Interviewer: The site on this target, a TetR-family transcriptional regulator from Enterobacterales, mixes oily helical surface with charged side chains. How can a minibinder cover the first without stranding the second away from water?

The target sequence is: MKLKSRQQENSEQTRLALLEAGQYLFVNQCYYDVSIDEISRYARVTKGAFYHHFSNKKALLRECYLLQVKHAVQKLDEVPTYDDKWQELTALFSLCVDHIYQCKNELIPLQEVISVLGWKEWEEIDANILIPRIQHCVDILFAEKTDLCLFTGYCGEFNLWFYYSYCYQSKK

The starting binder, 67 residues long, is: PPPSLREIFRDFLFDVHYDVLYYDGGGGEEARRRREKRLRFKAAILRYLAARNGVDLDDEEAARLLR

Modelled complex:
Amino acid sequence: MKLKSRQQENSEQTRLALLEAGQYLFVNQCYYDVSIDEISRYARVTKGAFYHHFSNKKALLRECYLLQVKHAVQKLDEVPTYDDKWQELTALFSLCVDHIYQCKNELIPLQEVISVLGWKEWEEIDANILIPRIQHCVDILFAEKTDLCLFTGYCGEFNLWFYYSYCYQSKK
Amino acid sequence: PPPSLREIFRDFLFDVHYDVLYYDGGGGEEARRRREKRLRFKAAILRYLAARNGVDLDDEEAARLLR
């Protein structure tokens, strides 16, 4: 019983050490210059322990980037909900921009992530983690049928309703 | 055809990361560029909402309505 529990705890600690090593090394060196030997030494584990947790260096990069994105999402959770969803979107984007500028030397460069993982895999990570909060705000704005600010000629009662609602909300 | 929400957010992230890597202006110029990126993103969201309601806004119209 205790050996199985301690073995599981040690394995999780090893995985976390490898992730920390990857986050540090991939931020501070070109991906292709980072070796599995170097990662293993930094994490104070064997190469065999590395391969127990990750099939290759690319697999470690993927998980390091996933943690980087999750950390950014946690900061976005600090943005409160607003009744005005345009204000909420503005706050979310402001925080996102500020995070990237403030943490630029602590983030794995996006260009390397895309060159190693590819566009499809990168988009899947970002879309599945970052977009839901933004999609929620956009869905609410769309459901209100009021968020188009249009300058139109005469086009009937229905289109005027959209125009007035949209202009009013957009100008707040 | 207007881009999807995923494409809008992807383009926004790529643009901000590119700016951070390649532009080293300080102070007011950085703040101006950050405000411009937020405005362009809001304009893209506005165009997305318009398209879903059958209205084809261009970039200039969307930006003007947000000023």

Designer: That depends on matching shape and chemistry at each position. Every structure and binding outcome here is a computed prediction, and none comes from an assay.

Interviewer: How does the binder fare with Arg34Lys/Arg38Gly/Leu46Ser/Leu65Phe?

Designer: Predicted affinity is essentially unchanged, so the start remains the running best. Lys34 preserves the positive charge and the salt bridge to target Asp98. Gly38 gives up packing against target Ser94, while Ser46 and Phe65 only graze the target in a shifted pose.

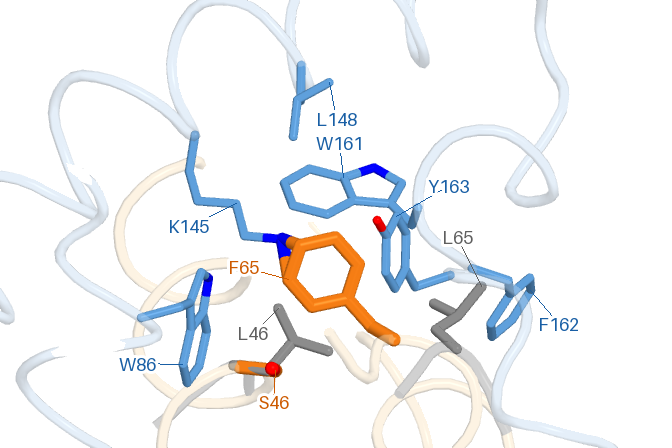
Leu65Phe and Leu46Ser near target Trp86, Lys145 and Tyr163, with the old binder laid onto the new pose, old side chains gray, new ones orange and target residues blue. Dashes in these pictures mark polar contacts in a single prediction; only those that persist from model to model count as bonds in the text.

Interviewer: What about Val16Ile/Ile45Trp?

Designer: The calculation strongly disfavors it and finds no reliable pose. Val16 sits against target Val97, Ile100 and Tyr101, and Ile45 against target Trp86 and Val138. Both edits add bulk where packing already exists, so crowding is plausible, though either could be responsible.

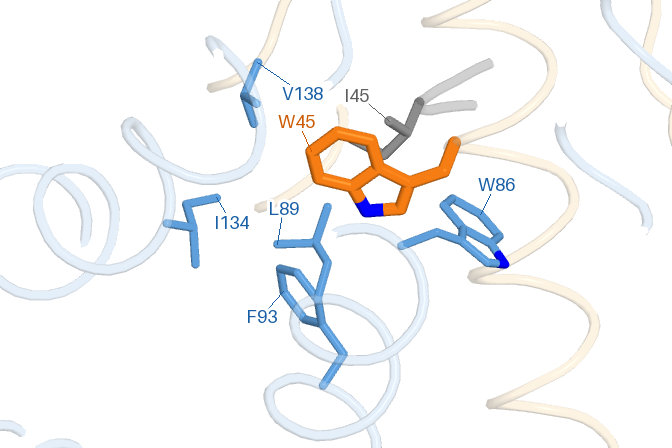
Ile45Trp beside target Trp86, Phe93 and Val138.

Interviewer: And Phe14Ala/Tyr18Leu/Leu46Glu/Leu57Asn?

Designer: Predicted affinity is lower. The pose moves, and Ala14 meets target Trp122 instead of covering Ile114 and Trp119. Glu46 brings a charge against target Trp86. Poorer nonpolar packing may outweigh a new salt bridge from binder Asp24 to target Lys104.

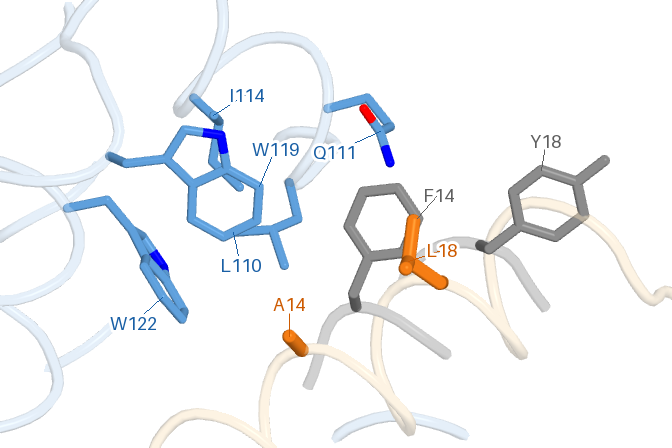
Phe14Ala and Tyr18Leu with target Ile114, Trp119 and Trp122.

Interviewer: What does Val20Ala/Tyr23Phe do?

Designer: It is favored by the calculation and becomes the running best. Ala20 still contacts target Ile100, Tyr101 and Lys104, and both it and loop residue Phe23 gain backbone hydrogen bonds to that lysine. A smaller side chain may let the end of helix 1 settle closer, but the two edits aren't separated.

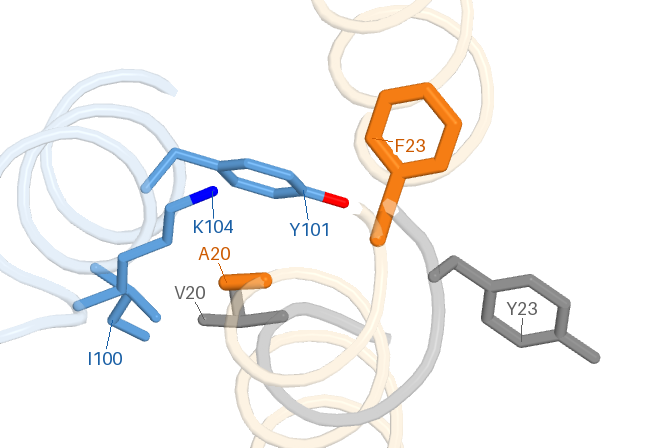
Val20Ala and Tyr23Phe beside target Ile100, Tyr101 and Lys104.

Interviewer: From there, how does Leu5Gly/Val16Met/Phe41Ile/Arg52Met compare?

Designer: Predicted affinity is far lower, with no trustworthy placement of the binder. Gly5 removes a side chain that lies against target Ile134, Gln135 and Val138, and may loosen the helix. Met52 cannot keep arginine's salt bridge to target Asp139, and Met16 may crowd its site.

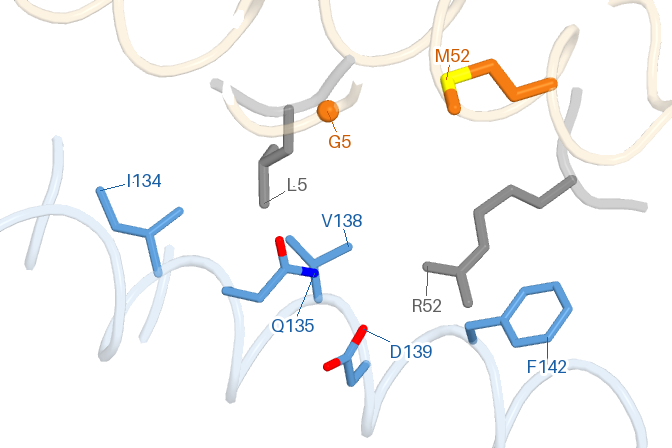
Arg52Met and Leu5Gly near target Ile134, Asp139 and Phe142, with the candidate laid onto the earlier design's pose.

Interviewer: What happens with Asn53Arg/Leu65Arg?

Designer: The calculation has no real preference, so neither edit is kept. Arg53 gains a salt bridge to target Asp147 and a hydrogen bond to the backbone of target Phe142. However, the pose shifts, Arg65 leaves target Trp161, and Ala20 leaves target Ile100. Gains and losses may cancel.

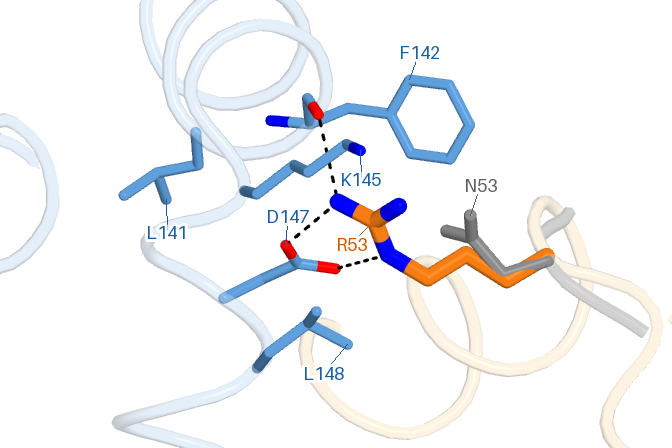
Asn53Arg with target Phe142, Lys145 and Asp147, the old binder laid onto the new pose.

Interviewer: And Phe9Leu/Arg38Val?

Designer: Predicted affinity is higher, and both edits carry forward. Leu9 retains target Leu130, Ile131 and Ile134 and adds Phe93. On helix 2, Val38 retains target Ser94 and adds Val97. Compact aliphatic side chains seem to suit this largely oily surface. Binder Arg6 and Lys42 also gain hydrogen bonds to target Asn128 and Thr90, respectively.

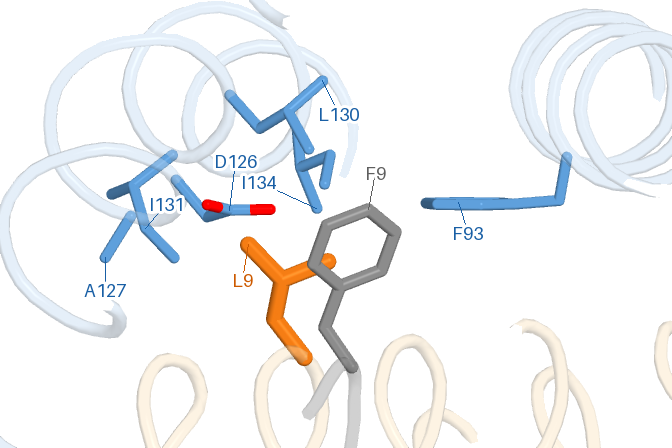
Phe9Leu among target Phe93, Leu130, Ile131 and Ile134.

Interviewer: How does Phe23Met/Val38Leu/Leu49Lys/Val55Ala fare?

Designer: This candidate is disfavored by the calculation. In its altered pose, Met23 loses the backbone hydrogen bond to target Lys104, and Leu38 makes only glancing contact. Lys49 keeps target Phe142 but loses Leu141 and Phe158, perhaps because a charged side chain suits that nonpolar patch poorly.

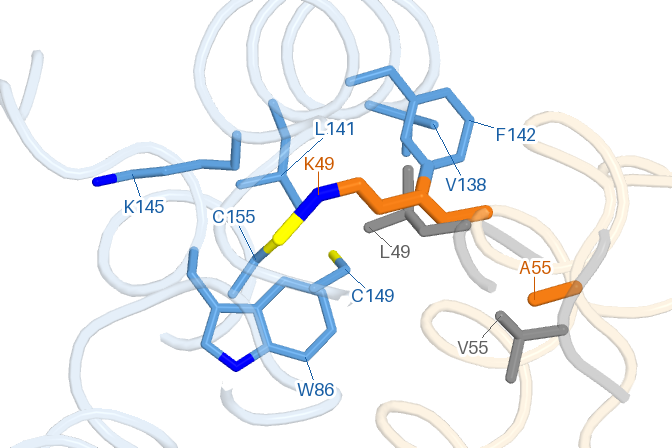
Leu49Lys and Val55Ala near target Trp86, Leu141 and Phe142.

Interviewer: What about Phe14Tyr/Leu65Arg?

Designer: Predicted affinity stays about level, and the running best stands. The pose shifts, with Tyr14 keeping target Ile114 and Trp119 and adding Leu110 and Trp122, while Arg65 gives up target Trp161 and Phe162. Either aromatic ring seems acceptable at position 14.

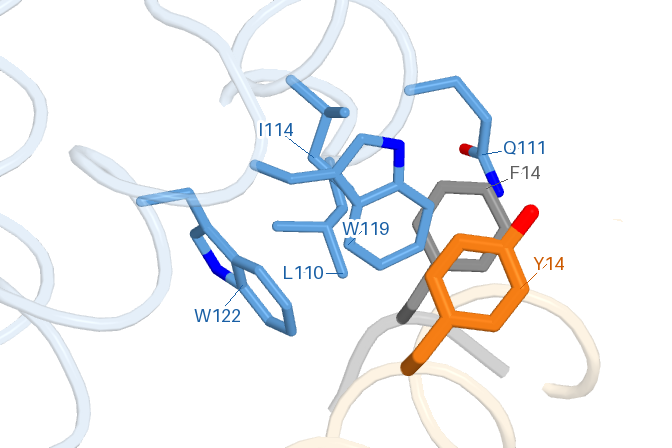
Phe14Tyr among target Leu110, Ile114, Trp119 and Trp122.

Interviewer: And Tyr18Leu/Phe41Leu/Lys42Leu/Leu65Arg?

Designer: The calculation favors this set, making it the running best. Leu42 gives up lysine's hydrogen bond to target Thr90 but packs against target Trp86, Thr90 and Phe93. Leu41 stays on that phenylalanine, and binder Val38 and Ile45 join it as the pose adjusts. Leu18 and Arg65 only brush the target. The nonpolar cluster is a likely explanation, though no single edit can take credit.

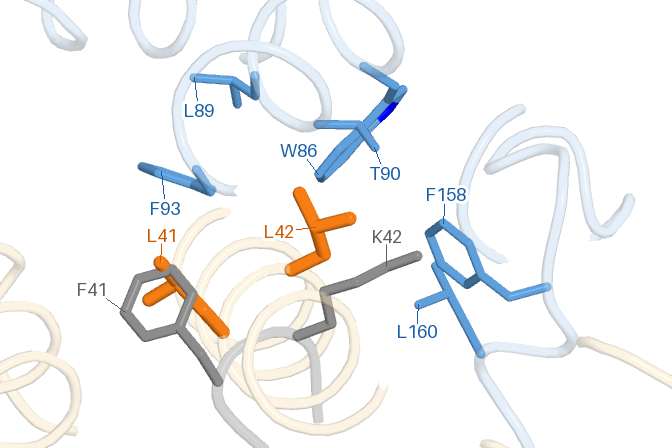
Lys42Leu and Phe41Leu beside target Trp86, Thr90 and Phe93.

Interviewer: What does Leu9Tyr/Val38Met do?

Designer: It lowers predicted affinity. Tyr9 keeps leucine's partners and adds target Ala127, but Met38 loses target Val97, and binder Arg6, Arg10 and Leu13 each lose some earlier packing. The larger side chains may disturb their neighbors' fit, despite new contacts elsewhere.

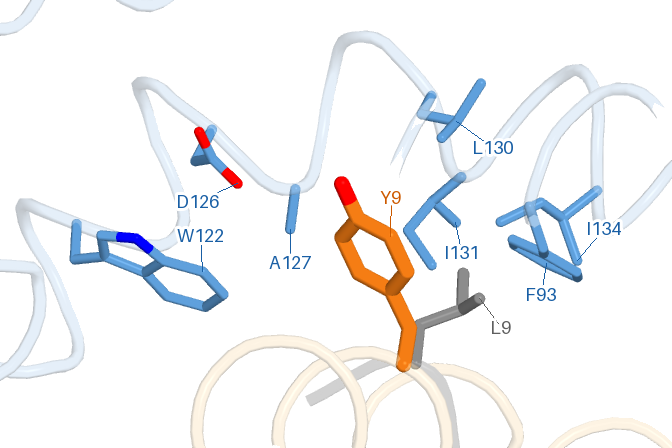
Leu9Tyr with target Ala127, Leu130, Ile131 and Ile134.

Interviewer: How about Tyr22Leu/Ala50Asn?

Designer: It is roughly a tie in the calculation, so nothing changes. Leu22 loses tyrosine's hydrogen bond and packing with target Gln111, which suggests that interaction is dispensable. Position 50 has no lasting target contact with either side chain.

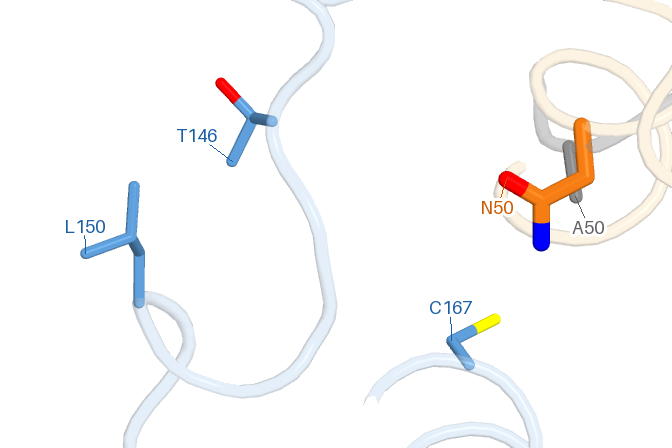
Ala50Asn with target Thr146, Leu150 and Cys167.

Interviewer: And Leu41Ile/Ala62Tyr?

Designer: Predicted affinity hardly moves, and the edits are left behind. Ile41 contacts target Phe93 as leucine does, consistent with their similar size and chemistry. Tyr62, on helix 3, merely skims target Leu148 and Phe151.

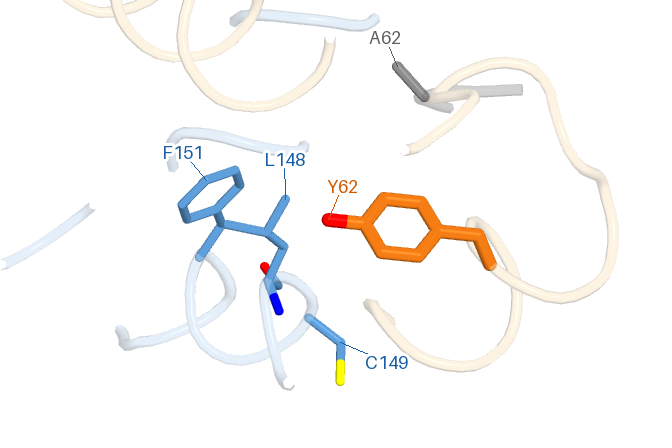
Ala62Tyr near target Leu148 and Phe151, with the old binder laid onto the new pose.

Interviewer: What happens with Leu13Phe/Leu46Met/Arg47Asn/Leu49Met?

Designer: The calculation disfavors it. Phe13 keeps target Leu130 but trades Asp126 for Cys96 and Ile100 in a changed pose. Asn47 loses target Tyr164 and Met49 loses target Phe142, although Met46 adds target Leu160 and Trp161. The new packing apparently fails to make up for the old.

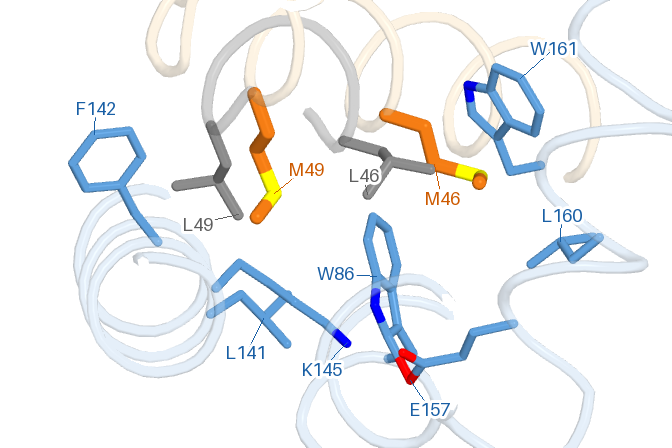
Leu49Met and Leu46Met among target Trp86, Leu141, Phe142 and Trp161.

Interviewer: And Leu9Met/His17Lys/Ala20Gln/Glu36Arg?

Designer: Predicted affinity is much lower, and no dependable pose emerges. In the running best, His17 rests against target Ile100 and Leu110, while Ala20 sits close to target Ile100, Tyr101 and Lys104. Lysine might bury a charge and glutamine might not fit, but the other edits could contribute too.

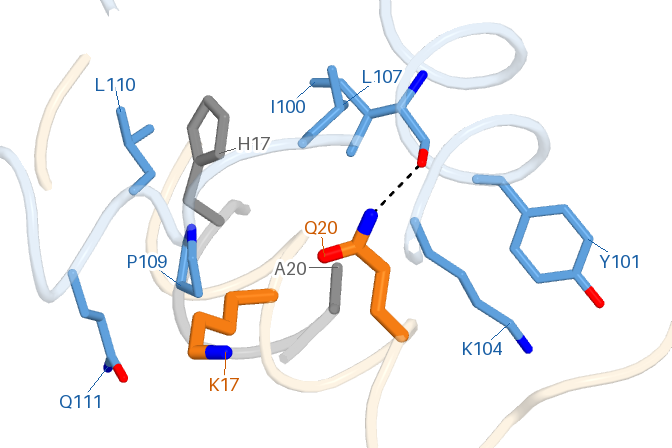
Ala20Gln and His17Lys near target Ile100, Lys104 and Leu110.

Interviewer: How does Leu5Trp/Lys37Trp compare?

Designer: It is disfavored by the calculation. Trp5 reaches beyond target Ile134 to Ile131 and Gln135, and Trp37 turns a faint contact into packing with target Val97 and Tyr101, hydrogen bonding to the latter. Yet binder Arg6 loses target Glu123 and Ala127, and binder Leu9 loses target Ile131. The big rings may gain contact at the expense of helix 1's seating.

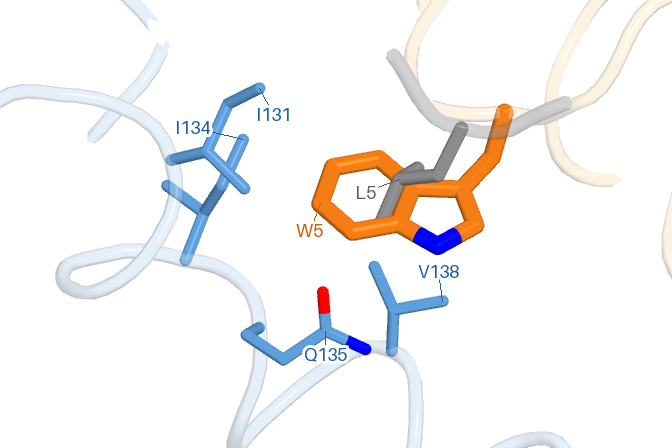
Leu5Trp beside target Ile131, Ile134 and Gln135.

Interviewer: What about Leu13Arg/Asn53Gln?

Designer: The calculation disfavors it heavily, leaving the pose uncertain. Leu13 lies against target Asp126 and Leu130. The aspartate might seem to invite arginine, but the surroundings are largely nonpolar, so burying a long charged group is probably costly. Gln53 alters a contact with target Phe142 and can't be ruled out.

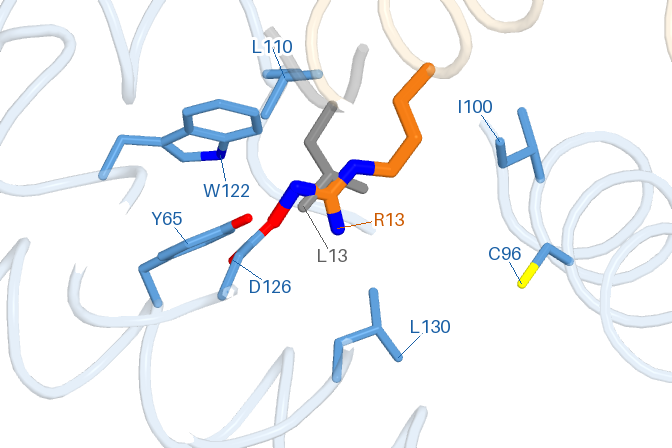
Leu13Arg among target Ile100, Trp122, Asp126 and Leu130.

Interviewer: And Asp59Glu/Arg65Leu?

Designer: Predicted affinity is about the same, so the running best holds. The pose shifts, restored Leu65 meets target Phe162, and Glu59 loses aspartate's faint contact with target Tyr168 and Gln169. These helix 3 positions seem to contribute little.

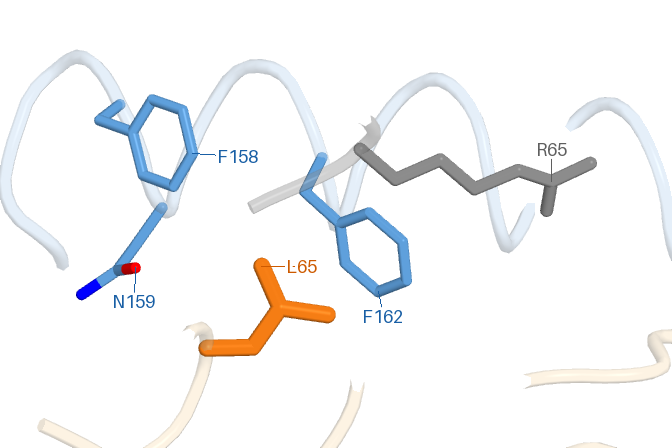
Arg65Leu near target Phe158 and Phe162, with the old binder laid onto the new pose.

Interviewer: What does Leu5Ser/Phe14Lys do?

Designer: Predicted affinity falls sharply, and the binder has no convincing pose. Leu5 covers target Ile134, and Phe14 covers target Ile114 and Trp119. A small polar residue and a charged one probably remove hydrophobic support at separate points along helix 1.

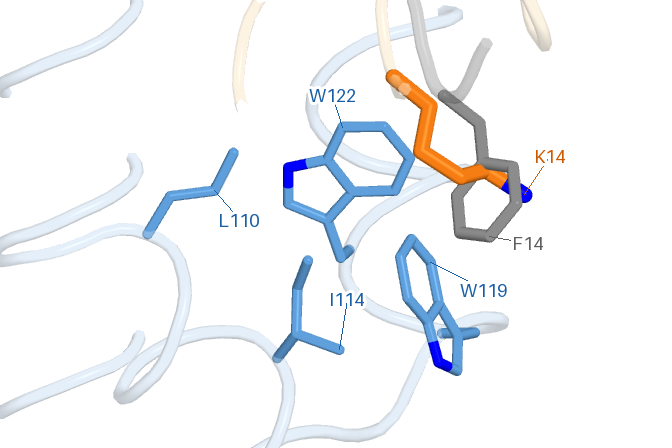
Phe14Lys with target Leu110, Ile114, Trp119 and Trp122.

Interviewer: Which design comes out best overall?

Designer: The one carrying Phe9Leu/Tyr18Leu/Val20Ala/Tyr23Phe/Arg38Val/Phe41Leu/Lys42Leu/Leu65Arg. Its predicted affinity is far higher than the start's, and its interface is modelled with confidence.

Its sequence is: PPPSLREILRDFLFDVHLDALYFDGGGGEEARRRREKVLRLLAAILRYLAARNGVDLDDEEAARRLR

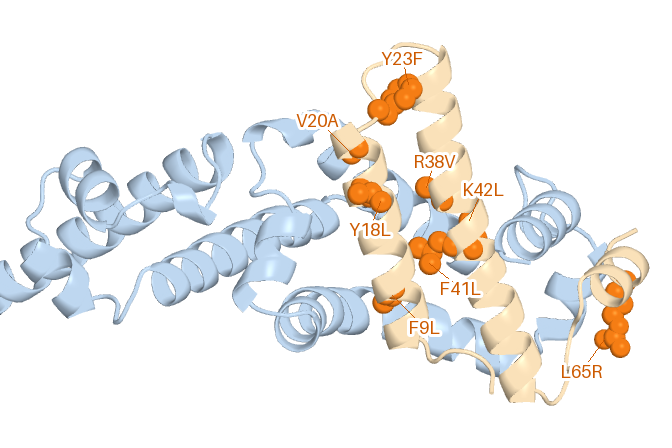
The whole final complex, with the target pale blue, the binder pale orange and side chains that differ from the start as orange spheres.

Interviewer: So what does this target want from a binder?

Designer: The predictions favor two helices with closely fitted, mostly nonpolar faces, though grouped edits make each position's preference an inference. On helix 1, that means leucines at 5, 9 and 13 along target Leu130, Ile131 and Ile134, and an aromatic ring at 14 against target Ile114 and Trp119. Binder Val16, His17 and a small Ala20 gather around target Ile100, with the backbone at 20 and 23 hydrogen bonding to target Lys104.

On helix 2, they favor valine at 38 and medium aliphatic side chains at 41, 42 and 45 around target Phe93, plus leucine at 49 against target Trp86, Leu141 and Phe142. A positive residue at 34 pairs with target Asp98. Helix 3 appears tolerant of change.

They disfavor candidates that put charge at 13, 14 or 49, strip the nonpolar side chain from 5 or 14, or add bulk at 5, 9, 16, 20 or 45. Extra contacts alone don't raise predicted affinity, and a side chain that fits without unsettling its neighbors appears to matter more.